Researcher: The starting design is a nanobody against adenosylcobinamide kinase from Clostridia.

Target sequence: MKLYIGGAYQGQEELARQENPDGEIFERFHETIRGKVQKEGQEALAFAEMFCREHPEAVIVSDEVGSGVVPMAAEDRAFRETVGRVLCVIARNAEQVTRCVCGIGVRIK

Starting nanobody: QVQLAESGGGLVQAGGSLRLSCAASGRTSSIYFMGWFRQAPGKERDFVAGISVKSGSAYYADSVKGRFTITRDNYKNTLYLQMDSLKPEDTAVYYCKGYLRRSSNYYDDDVWGQGTLVTVSS

How does it sit?

Modeller: All structures here, and every gain, loss or tie, are computed estimates rather than measurements. Numbering is sequential along each chain, with no antibody scheme.

The nanobody lies against a largely helical surface. Its CDR1 residues Tyr32 and Phe33 meet target Met50, while CDR2 serines hydrogen-bond to target Arg53 and Glu54. In CDR3, Lys97 and Tyr99 engage target Glu43, and Tyr107 rests among the target's phenylalanines. The framework adds contacts around target Gln42 and Glu43.

Researcher: The first round edits the nanobody with S52W and S57Y. What happens?

Modeller: The modelled interaction gets much weaker. Ser52 and Ser57 hydrogen-bond to target Glu54 and Arg53 respectively, and the variant has no reliable placement. Two large rings may not fit where small hydroxyls sit. The start remains the baseline.

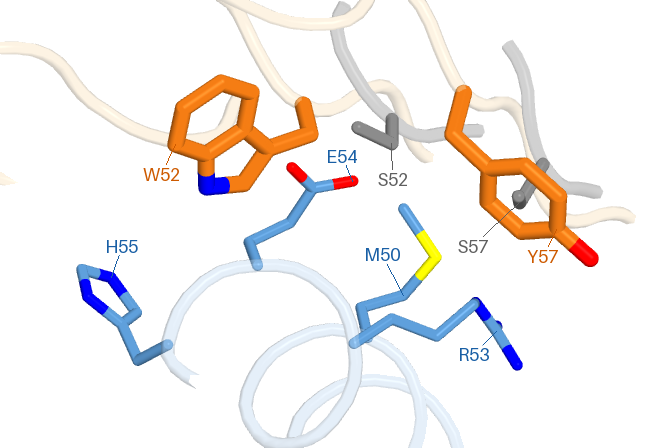
S52W and S57Y near target Met50, Arg53, Glu54 and His55, with old side chains gray, new ones orange and target residues blue. In every panel, a dashed line is a polar contact in that particular model; the discussion ignores those that don't recur across predictions.

Researcher: What about S52K with Y99F?

Modeller: That pair falls far behind in the prediction, with its position uncertain. Lysine could complement target Glu54 but is much longer than serine, and phenylalanine lacks the hydroxyl Tyr99 offers target Glu43. Either edit could be responsible.

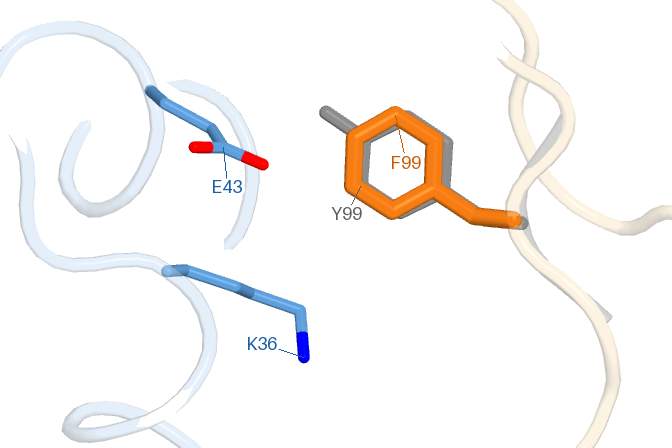
Y99F laid onto the earlier pose, beside target Lys36 and Glu43.

Researcher: And F33A with S104N?

Modeller: These come out ahead in the prediction and become the baseline. Ala33 still touches target Met50, while Asn104 loses the serine's faint contact with target Phe26. The pose shifts: binder Tyr32 leaves target Phe47 and Met50 for Phe51, Glu54 and His55, and binder Ser52 loses its hydrogen bond. Removing a ring may let the nanobody settle differently, though neither edit is tested alone.

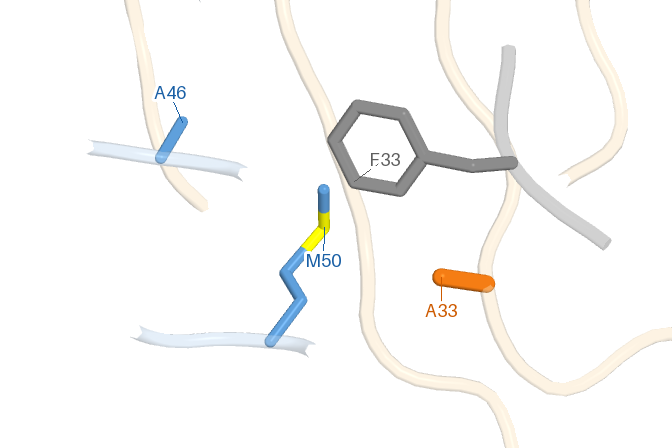
F33A beside target Ala46 and Met50.

Researcher: How do Y32A and S52N fare on that baseline?

Modeller: They are expected to hurt badly, and no dependable pose emerges. Alanine cannot span target Phe51, Glu54 and His55 as Tyr32 does, and asparagine may crowd the spot where Ser52 meets target Glu54.

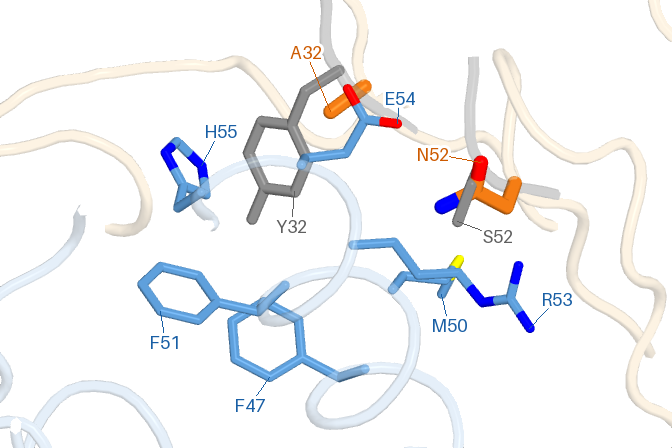
Y32A and S52N near target Phe47, Met50, Phe51, Arg53, Glu54 and His55.

Researcher: Suppose the edits are S52L and S55I.

Modeller: The modelled interaction weakens sharply. Leu52 meets target Met50 instead of Glu54, and Ile55 loses the serine's contacts with target Arg53 and Glu54. Binder Val53 and Lys54 lose their backbone hydrogen bonds to target Glu54, and Tyr32 leaves target His55. Binder Arg101 gains a salt bridge to target Glu24, but the greasy side chains seem to dislodge CDR2.

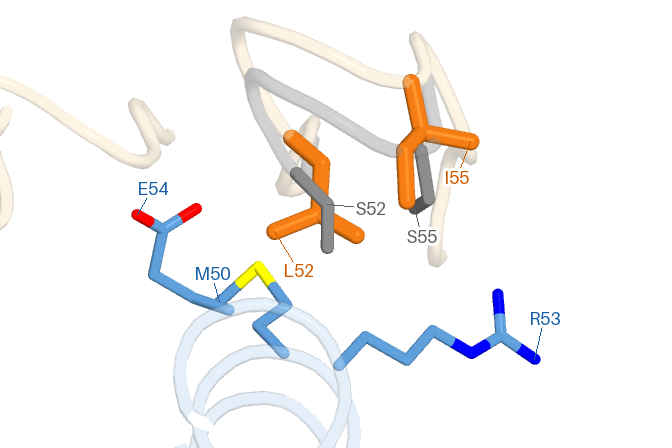
S52L and S55I near target Met50, Arg53 and Glu54.

Researcher: What do R102H and N104Y do?

Modeller: The prediction is about level, so the baseline stays. His102 gives up the arginine's contact with target Phe26 and hydrogen bond to target Thr32, which appear dispensable. Position 104 makes no lasting contact either way.

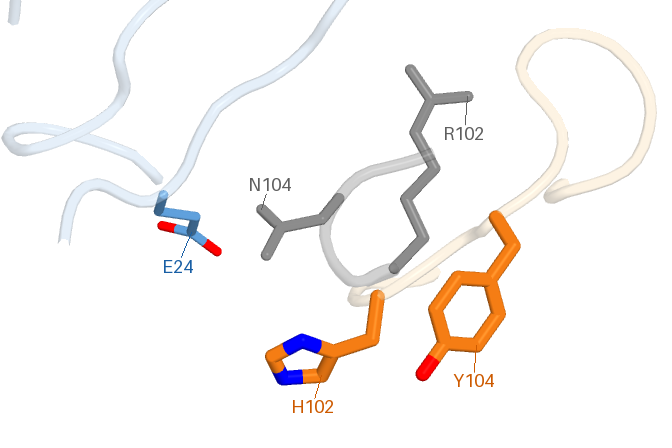
R102H and N104Y near target Glu24, with the old binder laid onto the new pose.

Researcher: And S57Q with N104S?

Modeller: They are expected to make little difference. Gln57 leans on target Arg53, which serine only grazes, without evident benefit. Serine back at 104 stays clear of the target, hinting that F33A matters more in the earlier gain.

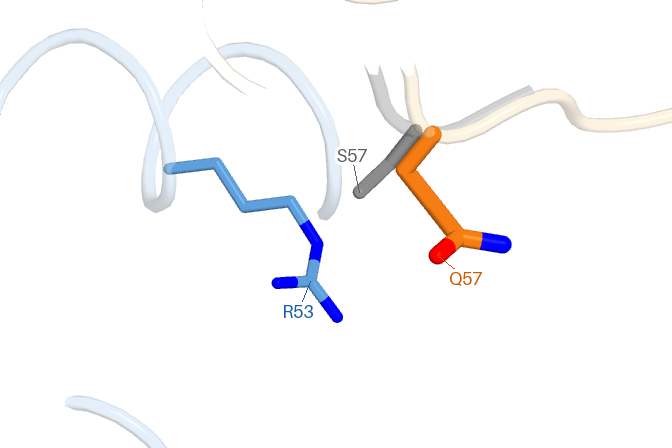
S57Q beside target Arg53.

Researcher: Where do K97S and Y99W land?

Modeller: Far behind in the prediction, without a trustworthy pose. Lys97 forms a salt bridge with target Glu43, while Tyr99 hydrogen-bonds to it and touches target Lys36, Phe47 and Met50. The pair removes both the charge and the hydroxyl, probably leaving that carboxylate poorly partnered.

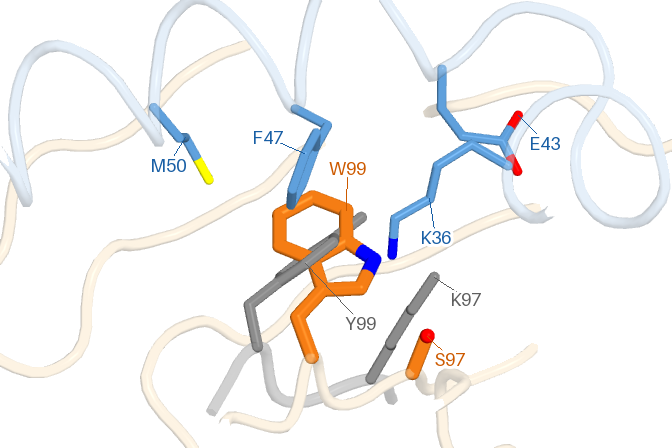
K97S and Y99W near target Lys36, Glu43, Phe47 and Met50.

Researcher: What follows from Y59M and R102M?

Modeller: A much weaker modelled interaction, with no clear placement. Tyr59 lies across target Ala46, Glu49 and Met50 and hydrogen-bonds to target Arg53; methionine has neither its flat ring nor its hydroxyl. Since position 102 tolerates histidine, Y59M is the likelier cause.

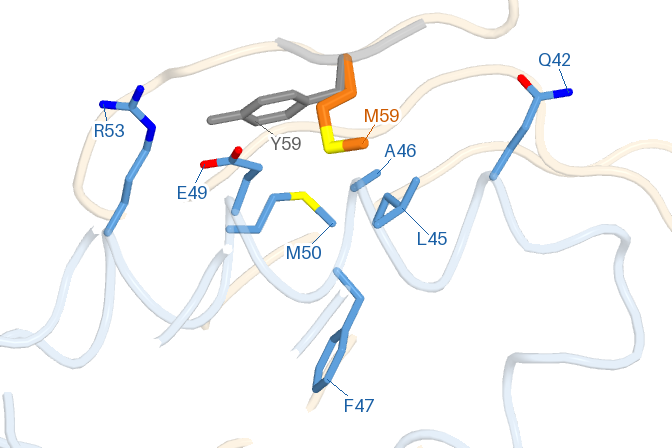
Y59M laid onto the earlier pose, near target Ala46, Glu49, Met50 and Arg53.

Researcher: How about N104F and Y106Q?

Modeller: The modelled interaction holds roughly steady. Phe104 finds no partner, and Gln106 drops the tyrosine's contact with target Glu27. Binder Arg102 gains a hydrogen bond to the backbone of target Ile25, which may compensate.

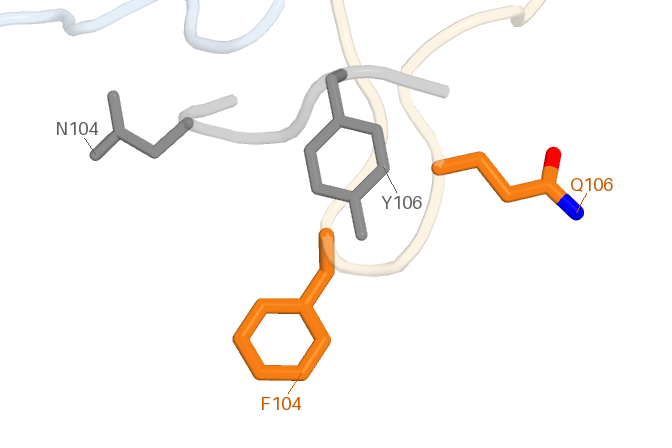
N104F and Y106Q with the old binder laid onto the new pose and no target residue close enough to draw.

Researcher: What is the outcome for K97D and D110W?

Modeller: A large loss is expected, and the pose becomes uncertain. Lys97 pairs with target Glu43 and Asp110 with target Lys36, though each also sits near a like charge. The edits remove both salt bridges, add bulk and put an acid where it would probably repel target Glu43.

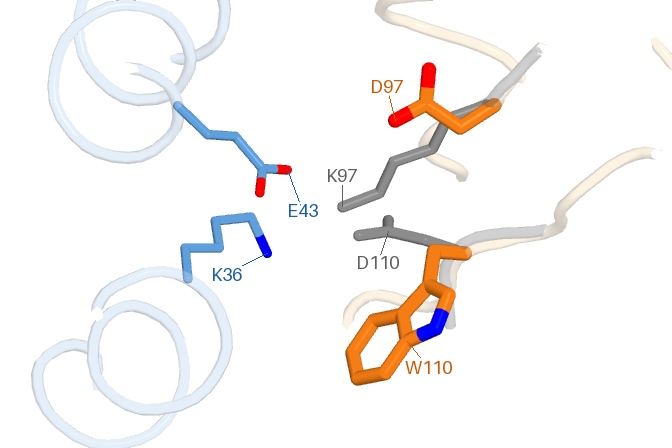
K97D and D110W laid onto the earlier pose, beside target Lys36 and Glu43.

Researcher: And G50D with S52Y?

Modeller: This variant comes out far behind in the prediction and cannot be placed reliably. Gly50 just brushes target Met50, and Ser52 sits against target Glu54. A charge beside methionine and a ring in the serine's place may both fit poorly.

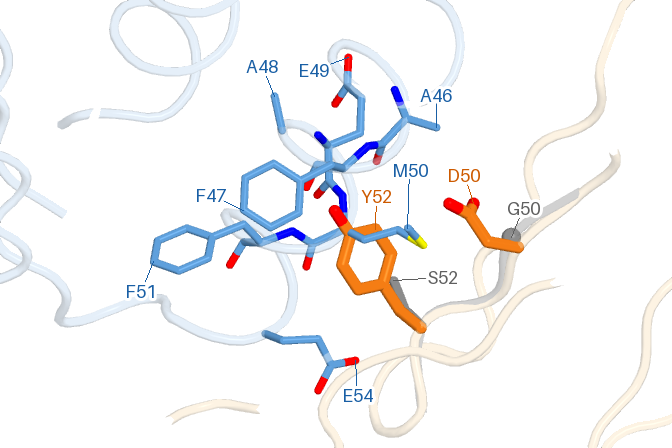
G50D and S52Y laid onto the earlier pose, near target Phe47, Met50, Phe51 and Glu54.

Researcher: What about Y99W with N104Y?

Modeller: The modelled interaction is far weaker, and no convincing pose forms. N104Y is tolerated alongside R102H, so suspicion falls on tryptophan. It probably cannot reproduce Tyr99's hydrogen bond to target Glu43 while fitting against target Phe47 and Met50.

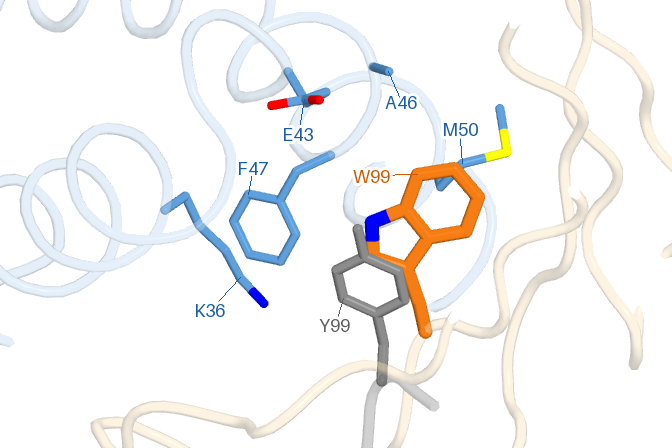
Y99W near target Lys36, Glu43, Ala46, Phe47 and Met50.

Researcher: How do I51L and N104D compare?

Modeller: They roughly tie with the baseline in the prediction. Leucine, like isoleucine, only skims target Met50, and Asp104 has no stable contact, so the interface changes little.

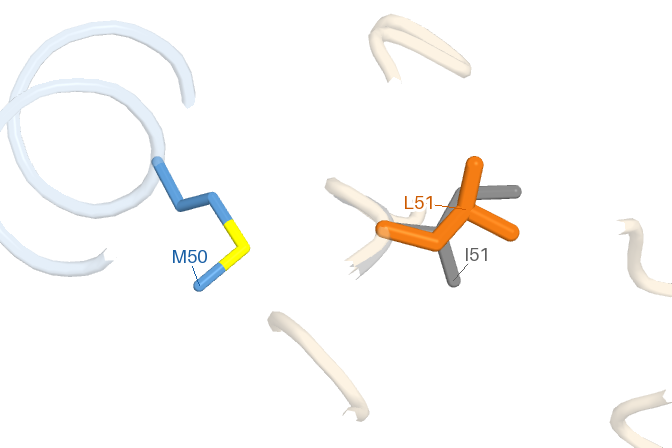
I51L beside target Met50.

Researcher: And N105L with Y106W?

Modeller: These are expected neither to help nor to hurt much. Position 105 trades a glancing contact with target Ile25 for equally light ones with target Glu27 and Thr32. The ring at 106 moves from target Glu27 to Arg28, apparently an even exchange.

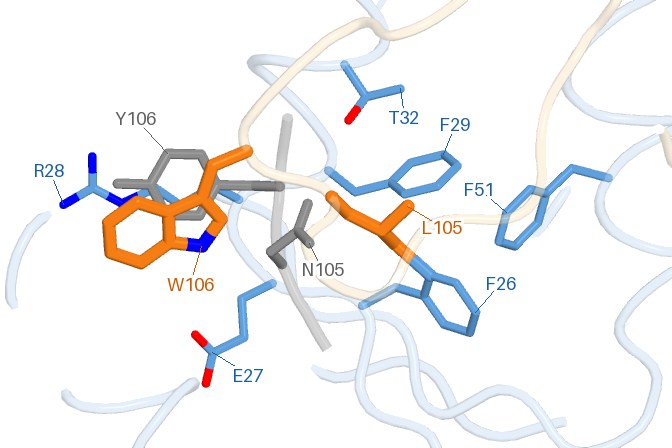
N105L and Y106W near target Phe26, Glu27, Arg28 and Thr32.

Researcher: What happens with R102L and N104S?

Modeller: The modelled interaction is essentially unchanged. Leu102 loses the contacts with target Phe26 and Thr32, and Ser104 adds none. Binder Arg101 exchanges a hydrogen bond to target Glu54's backbone for a salt bridge with target Glu24. Again, Arg102 looks replaceable.

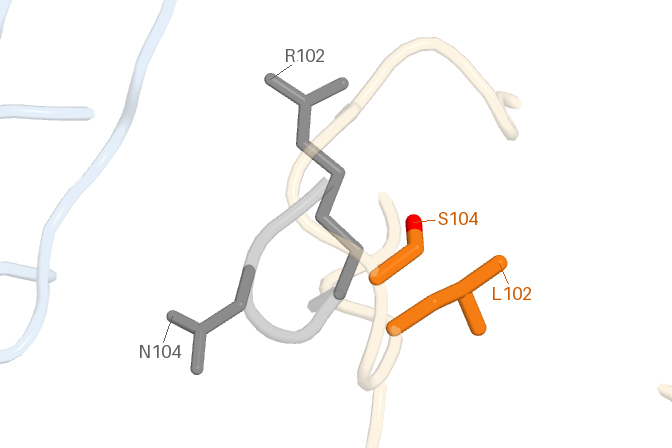
R102L and N104S with the old binder laid onto the new pose and no target residue close enough to draw.

Researcher: And S52L with R101L?

Modeller: They are expected to hurt greatly, leaving the placement unresolved. Arg101 engages target Glu54's side chain and backbone and hydrogen-bonds to target His55, none of which leucine's side chain can do. But S52L also appears in an earlier large loss, so the arginine's share is unclear.

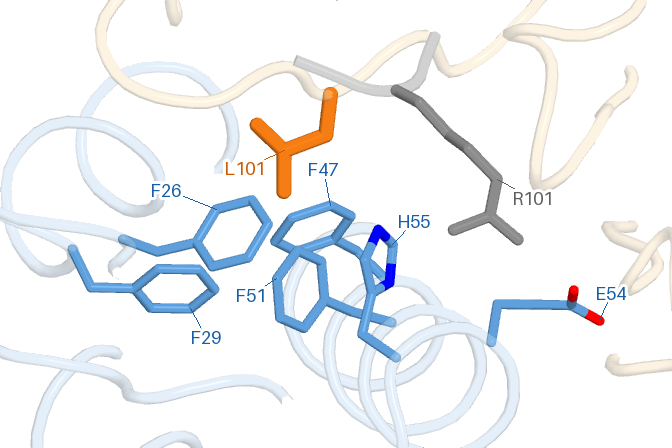
R101L laid onto the earlier pose, near target Phe51, Glu54 and His55.

Researcher: What do K54N and D110S give?

Modeller: The modelled interaction gets stronger, and both join the baseline. Asn54 keeps the backbone hydrogen bond to target Glu54 and adds a side-chain one, nestling against it. Ser110 gives up the salt bridge with target Lys36 but removes a negative charge near target Glu43. Either could help. Elsewhere, binder Asp46 pairs with target Lys39 and Arg102 bonds to target Ile25's backbone, while Tyr99 leaves target Lys36 and Arg101 loses its bond to target His55.

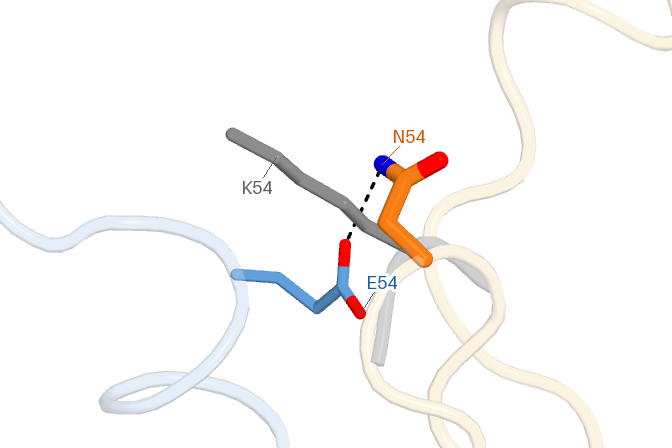
K54N beside target Glu54.

Researcher: And N105G with Y106W on that baseline?

Modeller: The pair comes out ahead in the prediction and is kept. Neither old residue holds a steady contact here, nor does Gly105, but Trp106 spreads across target Arg28, Glu31 and Thr32. Binder Arg102 gains a salt bridge with target Glu27 and Tyr107 touches target Phe51, although Tyr59 loses its bond to target Arg53 and Asp62 nears the like-charged target Glu40. Y106W with N105L only ties, so glycine's flexibility may let the ring settle, though the baseline also differs.

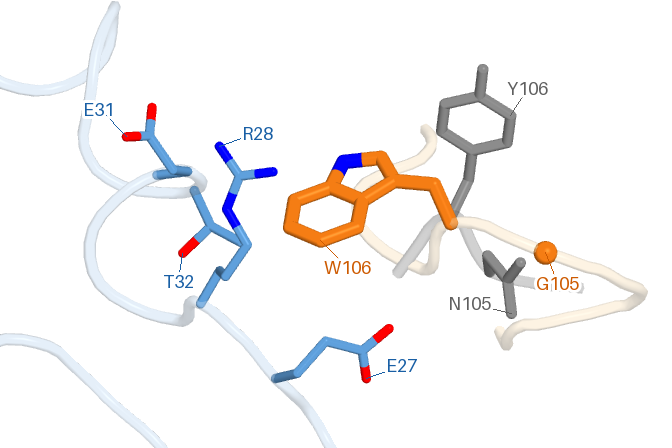
N105G and Y106W near target Glu27, Arg28, Glu31 and Thr32.

Researcher: Which design is best overall?

Modeller: The one carrying F33A, K54N, S104N, N105G, Y106W and D110S. It is far ahead of the start in the prediction, with a confidently modelled interface.

Final sequence: QVQLAESGGGLVQAGGSLRLSCAASGRTSSIYAMGWFRQAPGKERDFVAGISVNSGSAYYADSVKGRFTITRDNYKNTLYLQMDSLKPEDTAVYYCKGYLRRSNGWYDDSVWGQGTLVTVSS

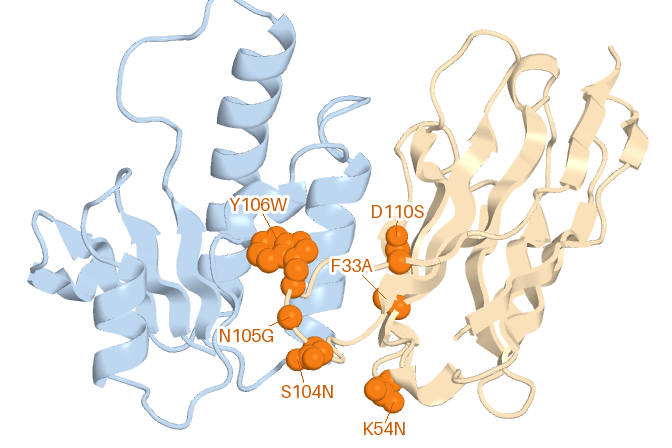
The final complex, with the target pale blue, the binder pale orange and side chains that differ from the start as orange spheres.

Researcher: So what does this target want from a binder?

Modeller: The predictions favor polar partners for two target glutamates: Lys97 and Tyr99 for Glu43, and Asn54, Arg101 and the CDR2 backbone for Glu54. They favor binder tyrosines at 32, 59, 99 and 107 over the patch around target Phe47, Met50 and Phe51, with small residues at binder positions 33, 50 and 52. At the edge, they favor Gly105 with Trp106, the ring lying against target Arg28, Glu31 and Thr32. Binder position 104 is permissive, and 102 accepts histidine or leucine.

They disfavor enlarging binder Ser52, putting greasy residues at 52 and 55 together, removing the charge at 97, or replacing Tyr99, even with another aromatic. Every round changes two residues, so these preferences for individual positions remain inferences.